User: How does a helical minibinder grip a sheet surface where greasy side chains lie among charged residues and exposed backbone groups? My target is a ubiquitin-like domain-containing protein from jawed vertebrates, possibly just one domain of it.

Target: MGKIYQVIVLGMKGEKLSIDVAQSEKEFNETTVLILKRKVLERIPGAELGNEPEELRLLFANKQLEDEKILSHYEIRDKSSIMLVVRLPGGTGAQ

Starting binder: SEEEKKELLEELKEQVKELIKFYKKLKKKSKNKRKLRILKIYIIELKRAIKNEDIKRVFRVYTKFMDLQEEVEEEIEAEENQ

Backbone model:
Amino acid sequence: MGKIYQVIVLGMKGEKLSIDVAQSEKEFNETTVLILKRKVLERIPGAELGNEPEELRLLFANKQLEDEKILSHYEIRDKSSIMLVVRLPGGTGAQ
Amino acid sequence: SEEEKKELLEELKEQVKELIKFYKKLKKKSKNKRKLRILKIYIIELKRAIKNEDIKRVFRVYTKFMDLQEEVEEEIEAEENQ
């Protein structure tokens, strides 16, 4: 009877991914950003987003998500949209 | 598809609305007029990028906004702890 709690991940190449996170609100709220990043990497074909969770940047509203924080820290709810940015070369421009 | 792109743009518009709300809060607390002006310019660029359907530019400018607003927040917190 459980509802599946999800986040929607939006990517730079126009991706829109529904990521299954948990089957209860409690489990969803206590999910760490690191776990979410791992779930994102499981859904992306190839290595286009990088190979390690630390290489992903997740943005929600005015916050950059830290790996050790739980989703409820950021008030992320079921079906919240989260922006995914992959590490950019040089940080200042294309090299 | 074109429908998926429009849905993504609508979701990005919602995220930008949240940034605008936060910008207004920073404007009330920060005395750093230069950084506030730059944050406002980023908001204008975000709206233009969404209108032009330039998804990559939305993400890039959004990230610049987030990095700068973090600096402004740190300055406000330092001032409040004085």

Expert: It has to cover nonpolar surface while leaving polar groups with partners or access to water. This 82-residue binder approaches the site with helices 1 and 3. All structures and binding effects here are computed, and none has been tested experimentally. Mutations always refer to the binder.

User: Does Glu7→Trp together with Leu19→Val help or hurt?

Expert: It hurts predicted binding, so the starting design remains the current lead. In helix 1, Glu7 forms a salt bridge with target Lys16, and Leu19 rests against target Asn62. The variant has no reliable bound pose. Losing the charge pair may matter, but the effects of the two mutations cannot be separated.

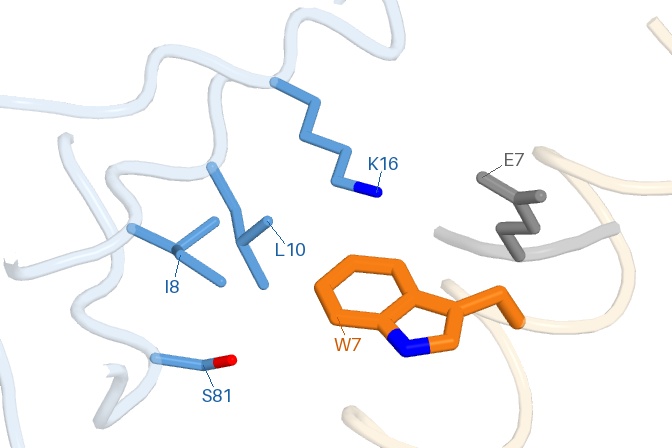
Glu7→Trp near target Ile8, Leu10, Lys16 and Ser81, with the old side chain gray, the new one orange and target residues blue. Only one of the repeated predictions is pictured each time, with dashes for its possible hydrogen bonds; the description keeps to bonds found in a majority of the models.

User: Would ordering Thr63→Glu give me a better binder than I have now?

Expert: No, a worse one is predicted. Thr63 in helix 3 only grazes target Arg57, Leu59 and Val85, and the variant cannot be placed with confidence. Despite the nearby arginine, a larger, charged side chain may fit poorly beside those hydrophobic residues.

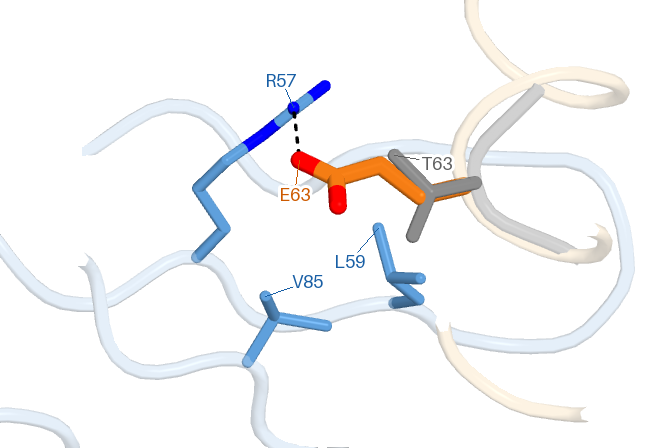
Thr63→Glu with target Arg57, Leu59 and Val85.

User: Which binds more tightly, the Lys56→Ile design or the current lead?

Expert: The Lys56→Ile design, by prediction, and it becomes the current lead. Lys56 in helix 3 hardly reaches target Met12, whereas isoleucine packs against that loop residue. Closer nonpolar contact may explain the gain in this particular sequence.

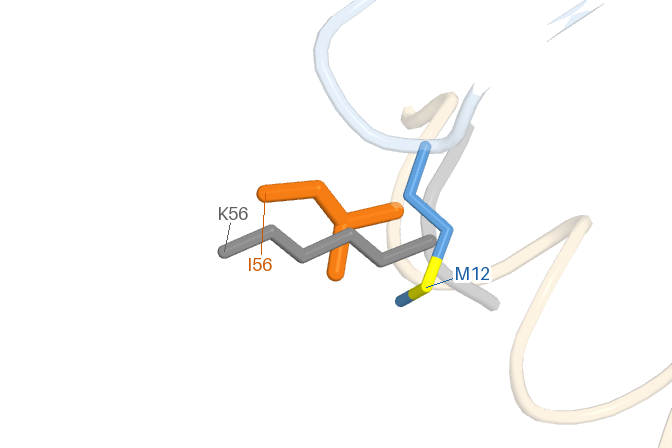
Lys56→Ile beside target Met12.

User: How should Tyr62→Arg rank against the current lead?

Expert: Far below it in predicted binding. Tyr62 in helix 3 lies against target Leu59 and Met83 and hydrogen-bonds to the backbone of target Ala61. With arginine, no dependable pose emerges. The ring probably supplies a shape and nonpolar surface that a flexible, charged chain cannot replace.

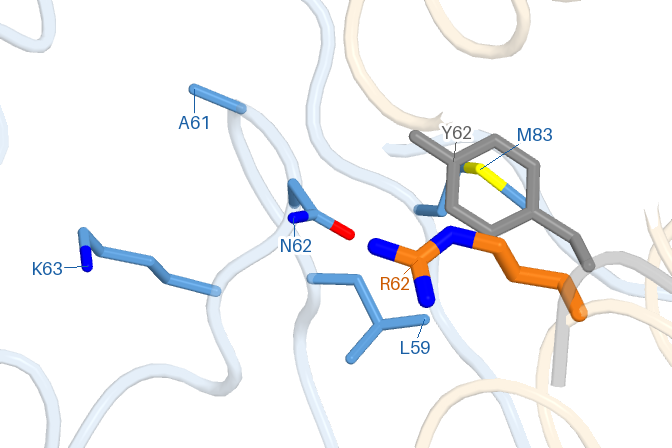
Tyr62→Arg among target Leu59, Ala61, Asn62 and Met83.

User: Where does Leu8→Val belong: stronger binder, weaker binder or no change?

Expert: Stronger binder, by a large predicted margin, and Val8 joins Ile56 in the current lead. This helix 1 position keeps its contacts with target Leu10 and Gly14 and adds Lys16. Binder Glu4 also gains packing against that lysine and a hydrogen bond to its backbone. The shorter side chain may let the helix settle closer to the strand.

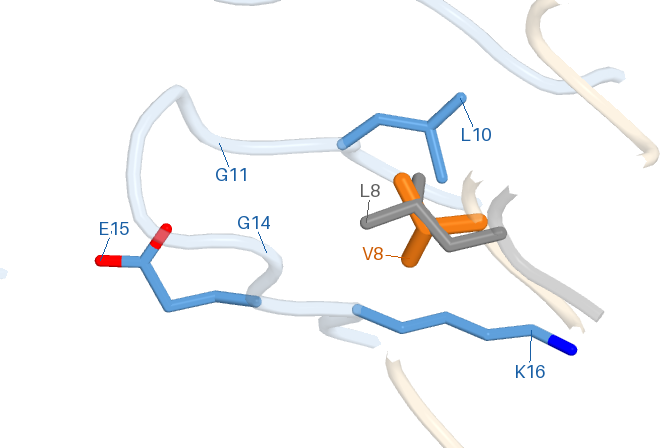
Leu8→Val with target Leu10, Gly14 and Lys16.

User: Is Lys5→His an improvement or a regression?

Expert: Neither; its predicted binding is on par, and Lys5 stays. The helix 1 lysine only brushes target Lys13 and Gly14, and histidine makes no lasting contact, so little seems to be at stake.

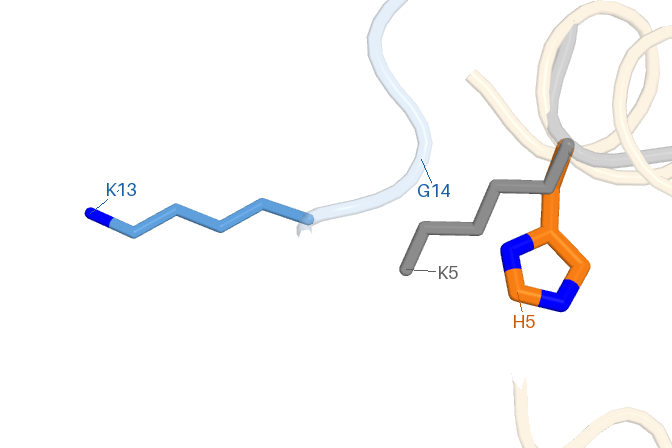
Lys5→His near target Lys13 and Gly14.

User: Does Ile55→Tyr help or hurt?

Expert: It hurts, according to the prediction. Ile55 in helix 3 touches target Met12 and Gly14, while tyrosine shifts to Lys13 and Gly14. Binder Ile56 loses target Met12, and binder Glu4 loses its hydrogen bond to the target Lys16 backbone. The bulky ring may disturb the fit around this loop.

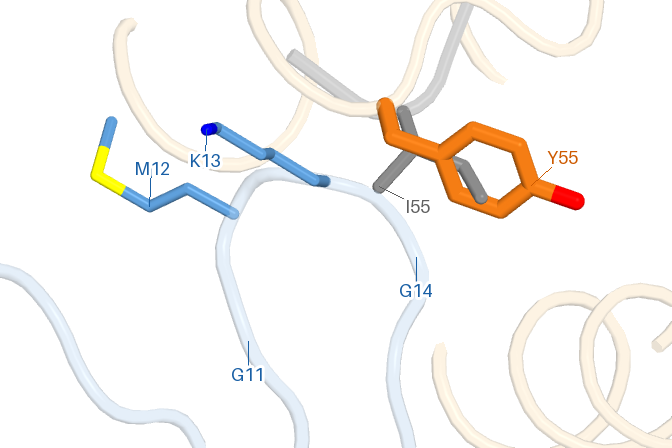
Ile55→Tyr beside target Gly11, Met12, Lys13 and Gly14.

User: Would I get a better binder by ordering Leu12→Arg?

Expert: No, a far worse one is expected. Leu12 in helix 1 sits against target Met83, and the arginine design has no trustworthy bound arrangement. A likely cause is the cost of stripping water from a charge to place it on a hydrophobic patch.

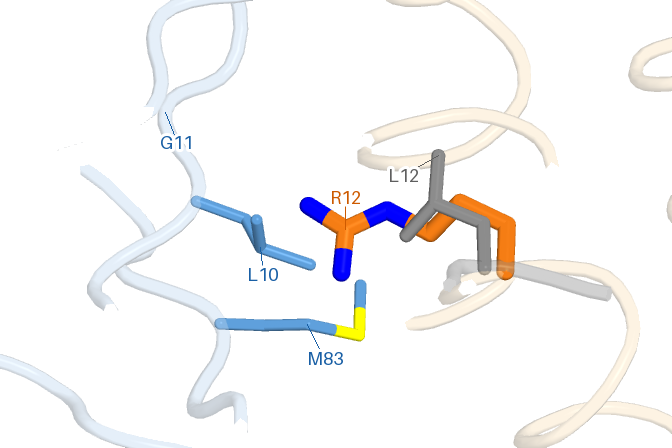
Leu12→Arg, with the variant laid onto the earlier design's pose, near target Leu10, Gly11 and Met83.

User: Between Leu19→Pro and the current lead, which binds more tightly?

Expert: The current lead is predicted to. Proline still touches target Asn62, binder Tyr62 and Gln69 gain hydrogen bonds to that residue, and binder Glu4 reaches target Glu15. However, binder Gln15 and Tyr62 lose their hydrogen bonds to the target Ala61 backbone, and binder Glu11 loses its packing against target Ser81. Proline lacks a backbone amide hydrogen and may distort helix 1.

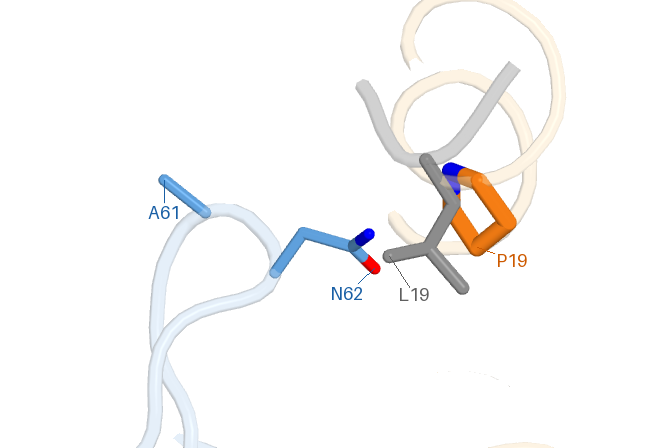
Leu19→Pro with target Ala61 and Asn62.

User: Where does Phe59→Val rank relative to the current lead?

Expert: Far below it in computed binding. From helix 3, Phe59 spans target Leu10, Gly11, Met12, Met83, Leu84 and Val85, while valine reaches only the methionines. Binder Tyr62 gains packing against target Ala61, but binder Ile55 and Ile56 lose target Gly14 and Met12, respectively. Removing the ring probably leaves a central gap.

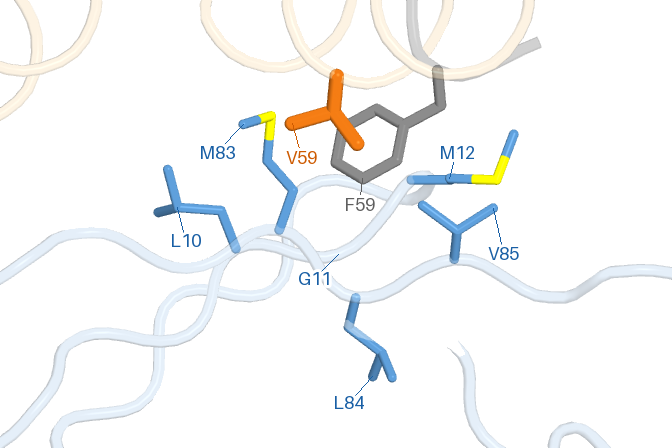
Phe59→Val among target Leu10, Met12, Met83 and Val85.

User: Would you class Glu11→Leu plus Phe22→Tyr as stronger, weaker or unchanged?

Expert: Stronger in the prediction, and both helix 1 mutations enter the current lead. Leu11 keeps glutamate's packing against target Leu10 and Ser81, gives up the hydrogen bond to Ser81 and adds contact with target Lys16. Tyr22 meets target Asn62 as phenylalanine does, while binder Phe59 loses target Leu84. More nonpolar coverage of the strand could help, but neither mutation can take the credit alone.

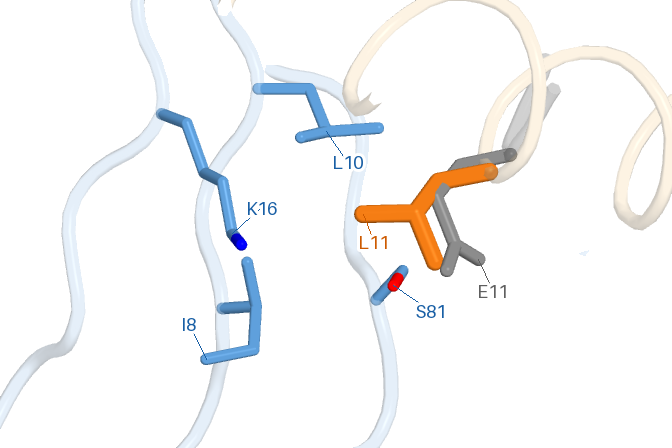
Glu11→Leu with target Ile8, Leu10, Lys16 and Ser81.

User: Is the reversal Ile56→Lys an improvement or a regression?

Expert: Neither; modelled binding is about the same, so Ile56 stays. Lysine now also packs against target Met12, presumably through its hydrocarbon stem, although binder Ile55 loses that contact. Isoleucine's earlier advantage may depend on the surrounding sequence, which has since changed.

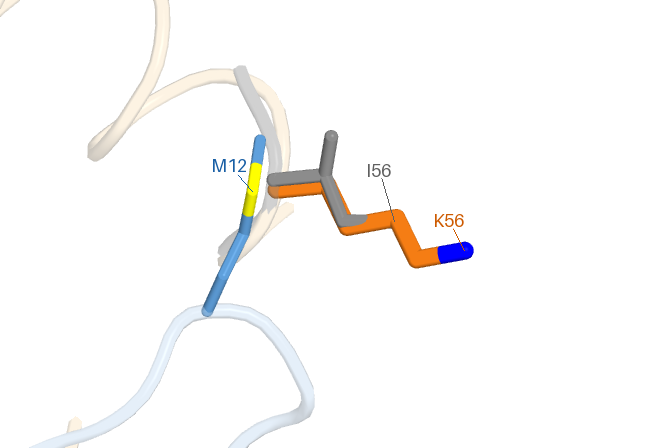
Ile56→Lys beside target Met12.

User: Does combining Tyr62→Met with Lys64→Phe help or hurt?

Expert: It hurts predicted binding badly. Met62 retains target Met83 but loses target Leu59 and the hydrogen bond to the target Ala61 backbone. Position 64, also in helix 3, has no stable target contact with either side chain. Losing tyrosine is the likelier cause, consistent with Tyr62→Arg, though Phe64 could contribute.

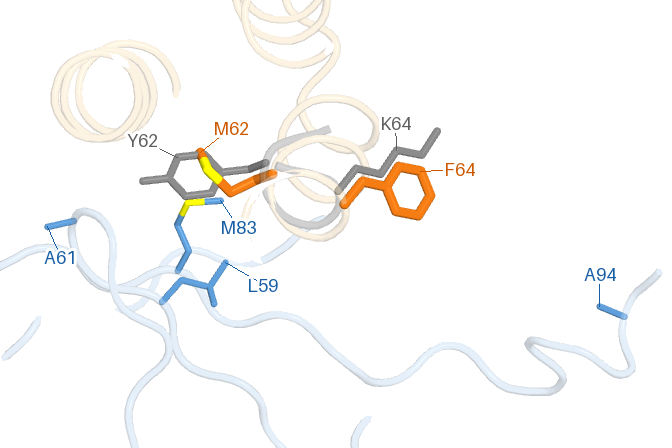
Tyr62→Met and Lys64→Phe with target Leu59, Ala61, Met83 and Ala94.

User: Would ordering Phe59→Met give me a better binder?

Expert: No, the prediction is a worse binder. Methionine keeps target Met12 and Met83 but loses Leu10, Gly11 and Val85. Binder Ile55 and Ile56 both part from target Met12, and binder Met66 from target Gln64. As with valine, being hydrophobic seems insufficient without the ring's breadth.

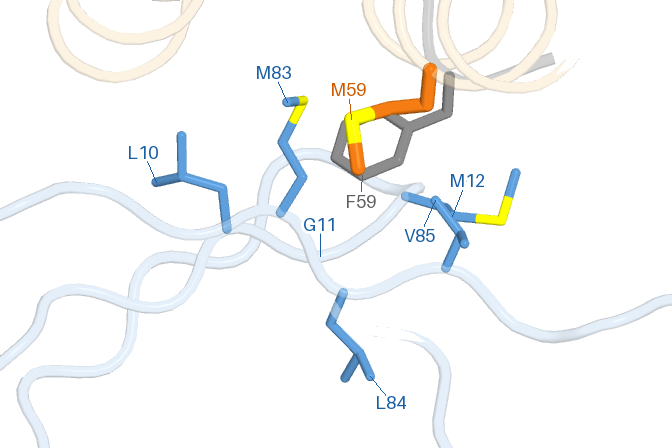
Phe59→Met among target Leu10, Gly11, Met12, Met83 and Val85.

User: Compare Leu11→Lys with the current lead: which holds the target more tightly?

Expert: Neither; they look equivalent in the predictions, and Leu11 stays. Lysine keeps target Leu10 and Ser81 while trading target Lys16 for Ile8. Its long stem may substitute for leucine while its charge stays in water.

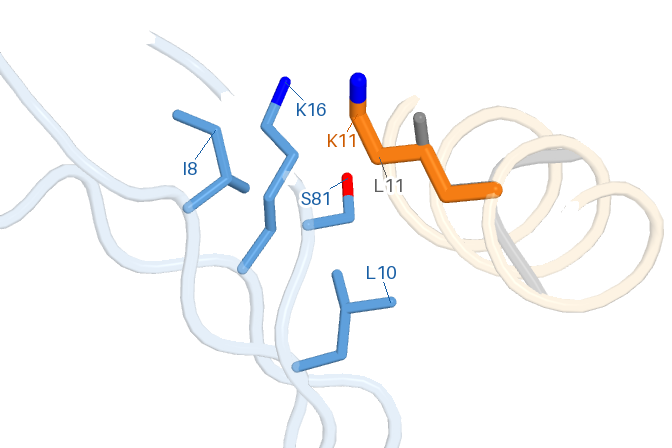
Leu11→Lys near target Ile8, Leu10, Lys16 and Ser81.

User: How should Gln69→Ser be ranked against the current lead?

Expert: Level with it in predicted binding, so Gln69 is retained. This helix 3 glutamine hydrogen-bonds to the backbone of target Asn62, whereas serine has no persistent contact. Binder Met66 also loses target Gln64. The hydrogen bond may be worth little because water can replace it.

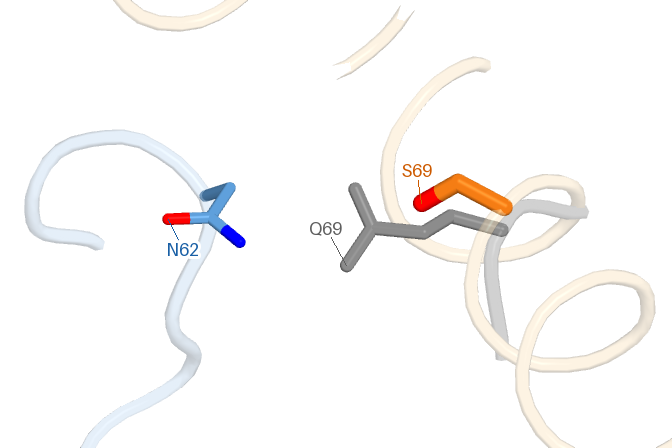
Gln69→Ser beside target Asn62.

User: Which bin fits Met66→Ile: stronger, weaker or no change?

Expert: No change is predicted, and Met66 stays. From helix 3, methionine touches target Leu59, Asn62, Lys63 and Gln64, while isoleucine keeps only Asn62. Binder Gln15 also loses target Met83. The contacts do not explain why these losses are tolerated.

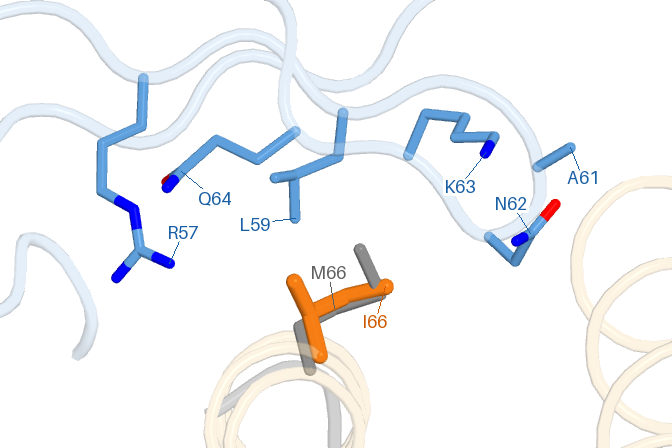
Met66→Ile with target Leu59, Asn62, Lys63 and Gln64.

User: For binding, is Ile56→Val an improvement or a regression?

Expert: Neither; it is expected to perform on par, so Ile56 remains. Both side chains rest against target Met12, suggesting that isoleucine's extra carbon adds little.

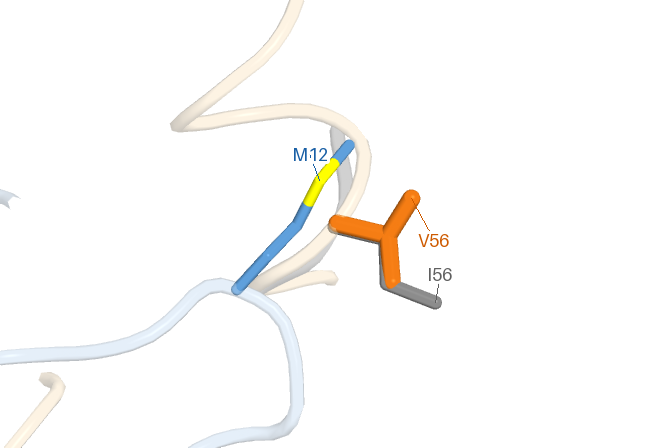
Ile56→Val beside target Met12.

User: Which design is best overall, and what does this target want from a binder?

Expert: The best carries Leu8→Val, Glu11→Leu, Phe22→Tyr and Lys56→Ile. It is predicted to bind far better than the start, with a confidently modelled interface.

Final binder: SEEEKKEVLELLKEQVKELIKYYKKLKKKSKNKRKLRILKIYIIELKRAIKNEDIIRVFRVYTKFMDLQEEVEEEIEAEENQ

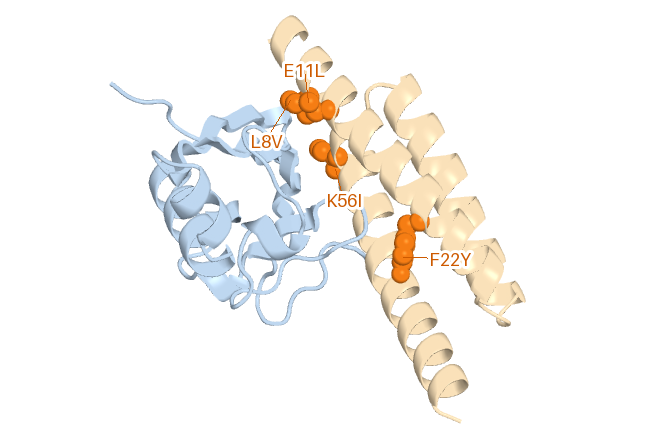
The whole final complex, with the target pale blue, the binder pale orange and side chains that differ from the start as orange spheres.

The predictions favor an aromatic center on helix 3. Binder Phe59 spreads over the target's Leu10, Met12, Met83 and Val85 patch, while binder Tyr62 combines packing against target Leu59 and Met83 with a hydrogen bond to the target Ala61 backbone. On helix 1, they favor nonpolar Leu12 against target Met83 and compact Val8, which accompanies a hydrogen bond from binder Glu4 to the target Lys16 backbone.

Around that center, the binder fares better in the predictions with isoleucine than tyrosine at 55, and with Leu11 and Tyr22 introduced as a pair. Binder Glu7 and Asp67 keep salt bridges to target Lys16 and Arg57, though no design isolates their value. Binder positions 5, 11, 56, 66 and 69 each tolerate alternatives.

The changes to avoid in the binder, on these predictions, are removing the rings at 59 or 62, placing arginine at 12 or glutamate at 63 beside hydrophobic target residues, crowding the target's Met12 loop from position 55, pairing Trp7 with Val19, and putting proline into helix 1 at 19.